User: How can an antibody grip a site where greasy methionines and aromatic rings lie beside positively charged lysine and arginine? The target is a DUF2188 domain-containing protein from Bacillaceae.

Target sequence: MKQYVFSFQTDQGKTVVWEEAILASGMMEAFSKAQRLLIKYKQEKGVPVRIRYKGVRYRHTDIA

Starting antibody Fv: VH: QVQLQQSGPRLVRPSQTLSLTCAISGDSITNEAYGWSWIRQSPSRGLEWLGRTFSGDGWENEYAVSVKSRITVNPDTSRNQFTLQLNSVTPEDTALYYCARVNFQYLDFRLDYWGQGTLVTVSS VL: QSALTQPASVSGSPGQSITISCTGTSSNIGDYNYVTWYQQHPDKAPKVLLYYVSDRASGVSSRFSGSKSGNTASLTISGLQAEDQADYHCSSVDDDFLIVFGGGTKLTVL

Advisor: It has to cover nonpolar surface without leaving buried polar groups unpaired. All structures and outcomes here are computed, and none is confirmed by experiment. Antibody residues carry HC or LC for the heavy or light chain, and unprefixed residues are the target's. Numbering runs sequentially along each chain. Each variant is compared with the reference, the best design so far.

User: After L to K at HC position 107, how well does this antibody bind?

Advisor: Probably less well than before. HC L107, in the third heavy-chain loop, nestles among target F6, F31, I51 and Y53. The lysine variant has no reliable pose, so its contacts are unknown, but a charge is plausibly costly in such oily surroundings. The start remains the reference.

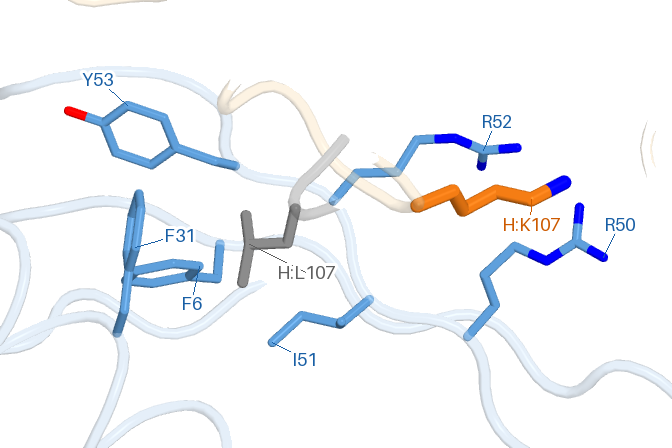
L to K at HC position 107, overlaid on the earlier pose, with the old side chain gray, the new one orange, and target residues including F6, F31, I51 and Y53 blue. Here and below, any dashes link polar atoms that lie close in one sampled model; only those that persist from model to model count as bonds in the text.

User: Y to V at LC position 32: good idea or bad idea for binding?

Advisor: Neither, really. Predicted binding holds steady. LC Y32 rests against Q35 on the target helix, which valine only grazes, while HC Q105 gains contact with R52. The ring seems dispensable, but the reference is unchanged.

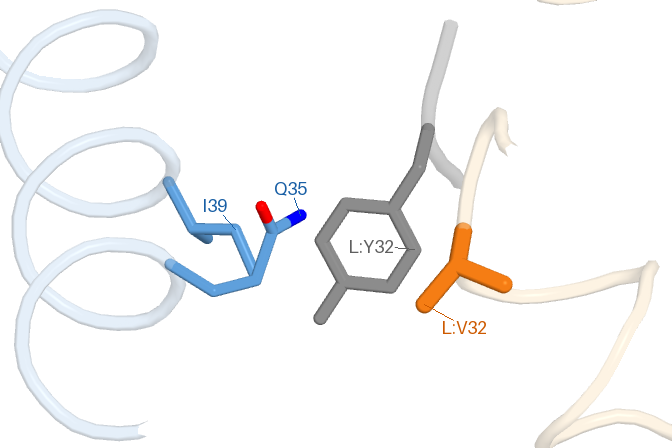
Y to V at LC position 32, with target Q35 and I39.

User: Is it correct that Y to S at LC position 32 outperforms the reference?

Advisor: No, predicted performance is on par. Serine gives up the Q35 contact and finds no lasting replacement, and HC Q105 again meets R52. This further suggests that the position contributes little. The tyrosine stays.

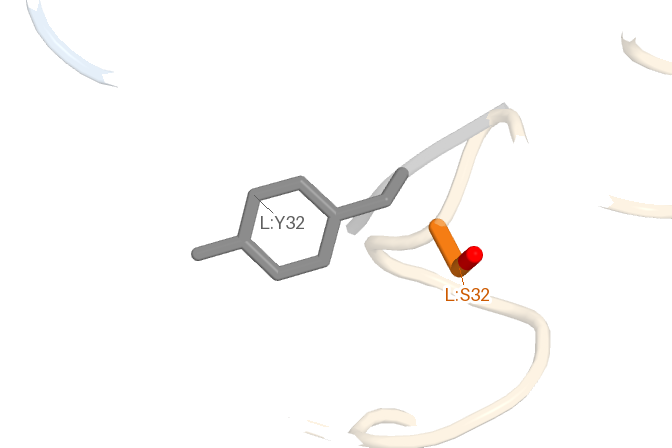
Y to S at LC position 32, with the old binder overlaid on the new pose and no target residue near enough to draw.

User: Would Y to H at LC position 32, with Y to F at LC position 52, bind less well than the reference?

Advisor: No, it is expected to bind about as well. LC H32 loses hold of Q35, and LC F52 lacks its predecessor's faint contact with R50 and I51. HC Q105 once more reaches R52. Neither mutation is kept.

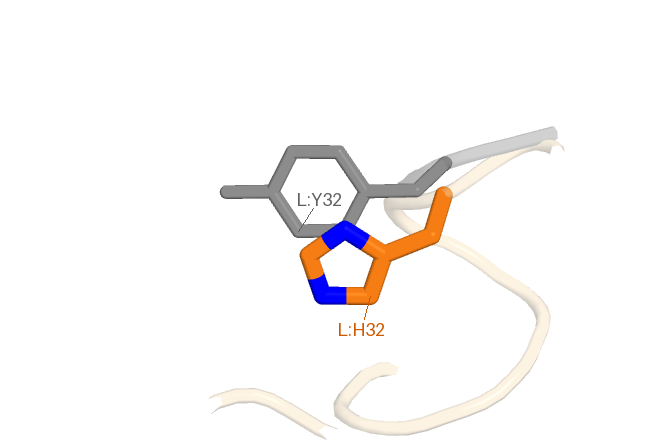
Y to H at LC position 32, with the old binder superposed on the new pose and no target residue within drawing range.

User: What is the expected outcome of E to M at HC position 32 plus Q to W at HC position 105?

Advisor: Probably unchanged binding. HC E32 skims K2, M27, Y53 and V56, whereas methionine settles against G55. HC W105 leans on R52 and preserves the hydrogen bond to Y53, which joins the two backbones and so needs no particular side chain. Meanwhile HC F104 loses M28. The reference stands.

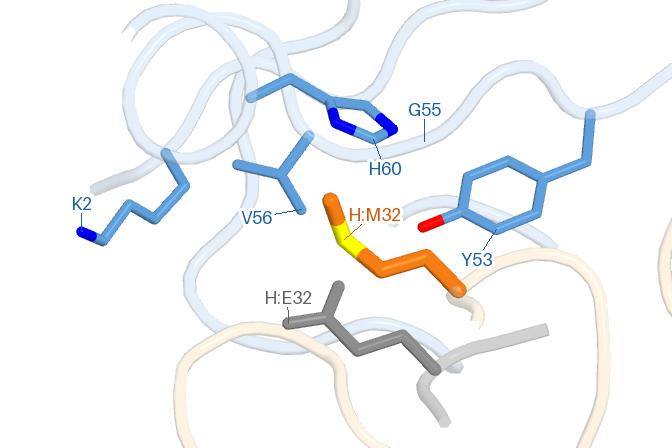
E to M at HC position 32, with target K2, Y53, G55 and V56.

User: After E to Q at HC position 60, how well does the antibody bind?

Advisor: Probably less well than before. HC E60 only brushes G26 and M27, and the glutamine variant cannot be placed with confidence. Losing negative charge near a basic site may matter, but those light contacts do not explain the result. Glutamate stays.

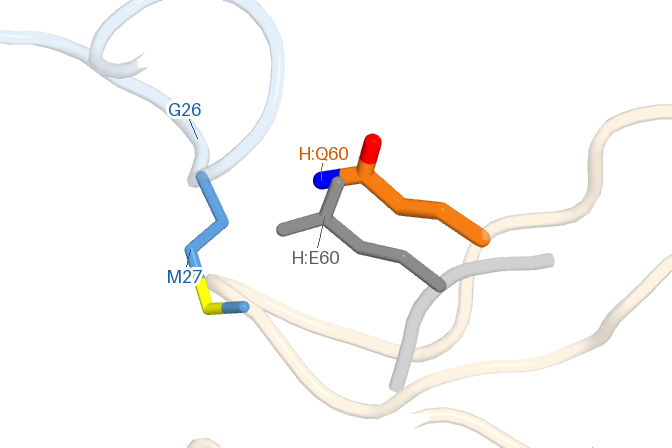
E to Q at HC position 60, with target G26 and M27.

User: F to M at HC position 104 with L to F at HC position 107: good idea or bad?

Advisor: Neither, as modelled binding holds steady. HC M104 keeps M27 and F31 but loses M28, while HC F107 keeps F6, F31 and I51 but loses Y53. The patch apparently accepts this other pair of hydrophobic shapes, though the pair is not carried forward.

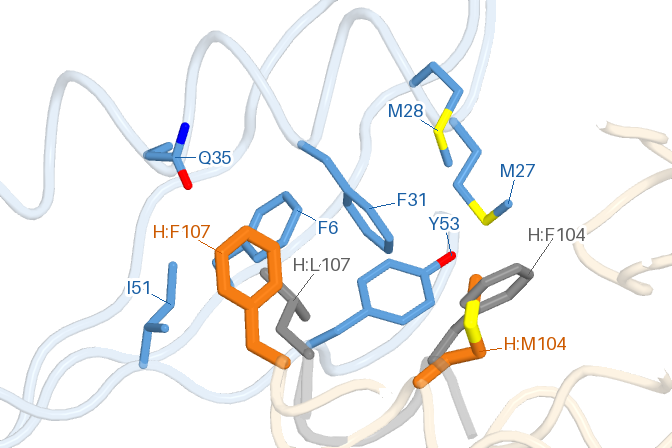
F to M at HC position 104 and L to F at HC position 107, with target F6, M27, M28, F31, I51 and Y53.

User: Is it correct to say that F to L at HC position 54 beats the reference?

Advisor: No, the two are predicted to be on par. HC F54 covers M27 and M28, while leucine reaches only M27. Elsewhere HC E32 gains a salt bridge to K2 and HC E60 moves against G26, which may compensate. Phenylalanine stays.

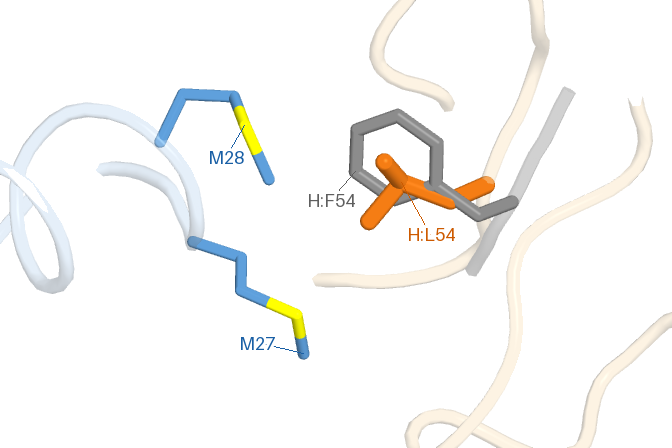
F to L at HC position 54, with target M27 and M28.

User: Would E to S at HC position 32, with S to W at HC position 55, bind less well than the reference?

Advisor: No, it is predicted to bind better. HC S32 lightly touches M27, Y53 and G55, much as the glutamate skimmed that area. HC W55, like the serine before it, only grazes M27. HC Q105 gains R52, but that also happens in variants that bring no improvement, so the contacts leave the gain unexplained. Neither mutation can be credited alone, and both enter the new reference.

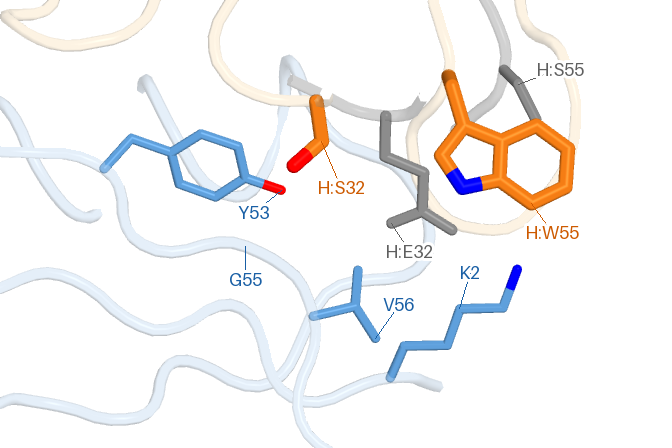
E to S at HC position 32 and S to W at HC position 55, with target K2, Y53, G55 and V56.

User: What is the expected outcome of F to Y at HC position 104?

Advisor: Probably diminished binding. The ring still meets M27 and F31, but both it and HC F109 lose M28, while HC L107 picks up Y53. The earlier variant with HC M104 also loses M28 without an overall penalty, so the likelier problem is a polar hydroxyl in a nonpolar patch. The mutation is dropped.

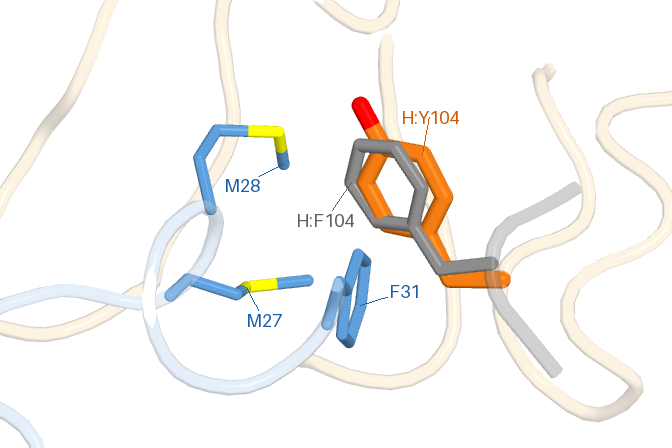
F to Y at HC position 104, with target M27, M28 and F31.

User: F to T at HC position 109: good idea or bad idea?

Advisor: Good idea, as predicted affinity rises. HC F109 lies against M28 and F31, whereas threonine makes no persistent target contact. HC D57 gains S25 and LC Y52 gains R50, while HC Q105 loses R52 and LC F97 loses S32. Removing bulk may let the surrounding loops settle better, although the contacts give no clear cause. This variant becomes the reference.

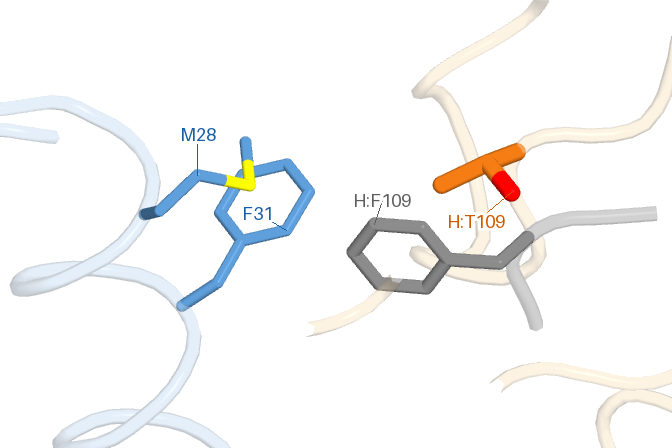
F to T at HC position 109, with target M28 and F31.

User: Is it correct that F to M at LC position 97 outperforms the reference?

Advisor: No, computed performance is on par. LC F97 touches F31 and Q35 on the helix, and methionine retains only F31. HC E60 gains M27, LC Y32 gains I39, and HC D57 loses S25. A flexible hydrophobic side chain seems adequate here, but the reference stays as it is.

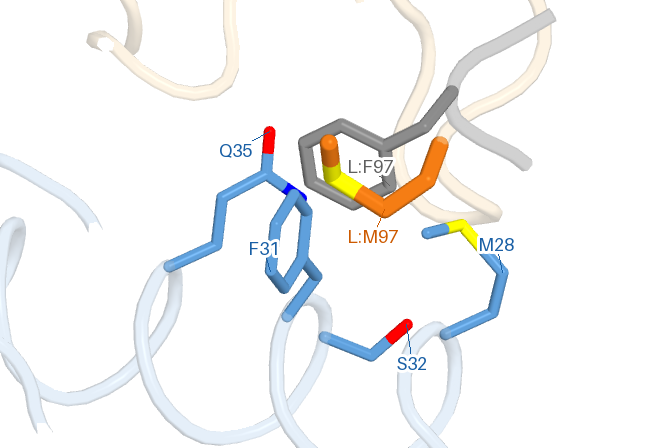
F to M at LC position 97, with target M28, F31, S32 and Q35.

User: Would F to M at HC position 104, with D to E at LC position 55, bind less well than the reference?

Advisor: Yes, far less well in the predictions. HC M104 keeps F31 but gives up M27, while LC E55 preserves the salt bridge to R50. Elsewhere HC F54 loses M28, LC Y34 loses its hydrogen bond to Q35, and HC D57 leaves S25. New hydrogen bonds link HC D57 to Y58 and HC E60 to Y4. This suggests a shifted interface, but neither mutation can be blamed alone. Both are discarded.

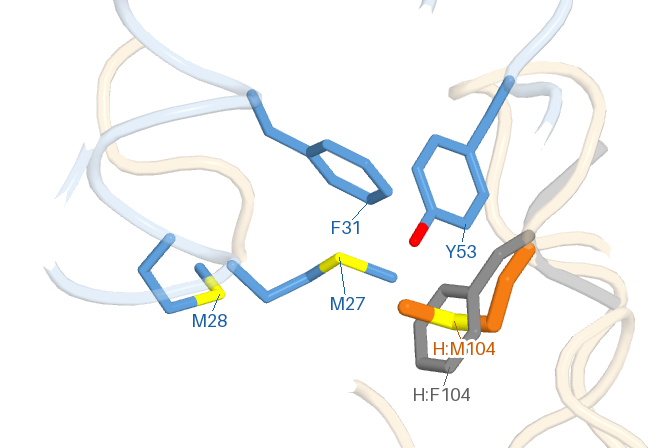
F to M at HC position 104, with target M27, M28, F31 and Y53.

User: What is the expected outcome of D to K at HC position 57?

Advisor: Probably greatly diminished binding. In the reference, HC D57 forms a salt bridge with K2, lies against S25 and makes a backbone hydrogen bond to Y4. Lysine scarcely reaches any of them, and HC Y106 also loses R50. Reversing the charge likely turns attraction to K2 into repulsion. Aspartate stays.

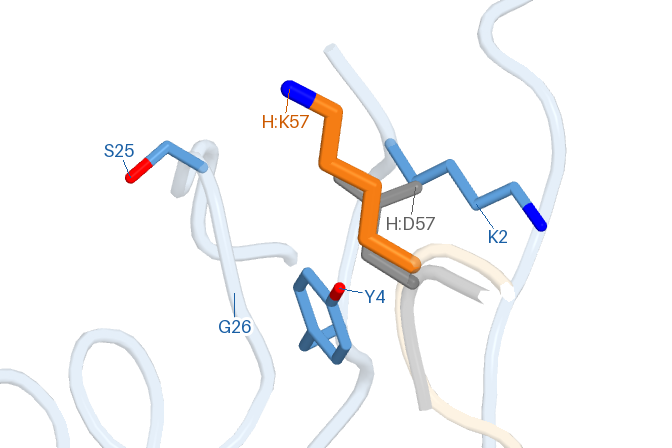
D to K at HC position 57, with target K2, Y4, S25 and G26.

User: After G to D at HC position 56, how well does the antibody bind?

Advisor: Probably better than before. Glycine, with no side chain, only skirts K2, Y4 and M27. Aspartate makes a salt bridge and a backbone hydrogen bond with K2, rests against Y4, and hydrogen bonds to both Y4 and the M27 backbone. HC D57 trades S25 for a hydrogen bond to Y58, HC Q105 gains R52, and LC Y32 gains I39, while HC E60 loses its bond to the M27 backbone. A carboxylate seems well matched to this cluster of positive charge and hydrogen bond donors, and it is kept.

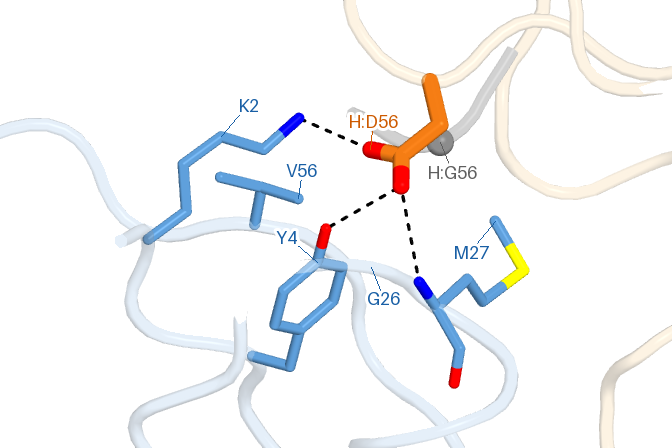
G to D at HC position 56, with target K2, Y4, G26 and M27.

User: Which design is best overall?

Advisor: This latest one, which has a confidently modelled interface and is predicted to bind far better than the start. Its mutations are all in HC: E to S at position 32, S to W at position 55, G to D at position 56 and F to T at position 109.

Final sequences: VH: QVQLQQSGPRLVRPSQTLSLTCAISGDSITNSAYGWSWIRQSPSRGLEWLGRTFWDDGWENEYAVSVKSRITVNPDTSRNQFTLQLNSVTPEDTALYYCARVNFQYLDTRLDYWGQGTLVTVSS VL: QSALTQPASVSGSPGQSITISCTGTSSNIGDYNYVTWYQQHPDKAPKVLLYYVSDRASGVSSRFSGSKSGNTASLTISGLQAEDQADYHCSSVDDDFLIVFGGGTKLTVL

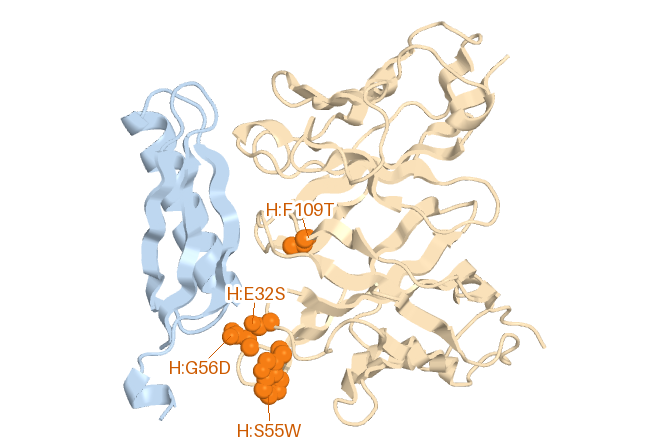
The whole final complex, with the target pale blue, the binder pale orange and side chains that differ from the start as orange spheres.

User: So what does this target want from a binder?

Advisor: The predictions favor a hydrophobic center flanked by acids. HC F54, HC F104, HC L107 and LC F97 together cover M27, M28, F31, F6 and I51, and some nonpolar substitutions among them are tolerated. HC D56 and HC D57 pair with K2, while LC D55 pairs with R50. HC Q105 bonds to the Y53 backbone, HC Y106 lies along R50 and R52, and LC Y34 hydrogen bonds to Q35.

They also favor threonine over phenylalanine at HC position 109, and HC S32 together with HC W55, while LC position 32 is permissive. They argue against lysine at HC position 57 or 107, tyrosine at HC position 104, glutamine in place of HC E60, and combining HC M104 with LC E55.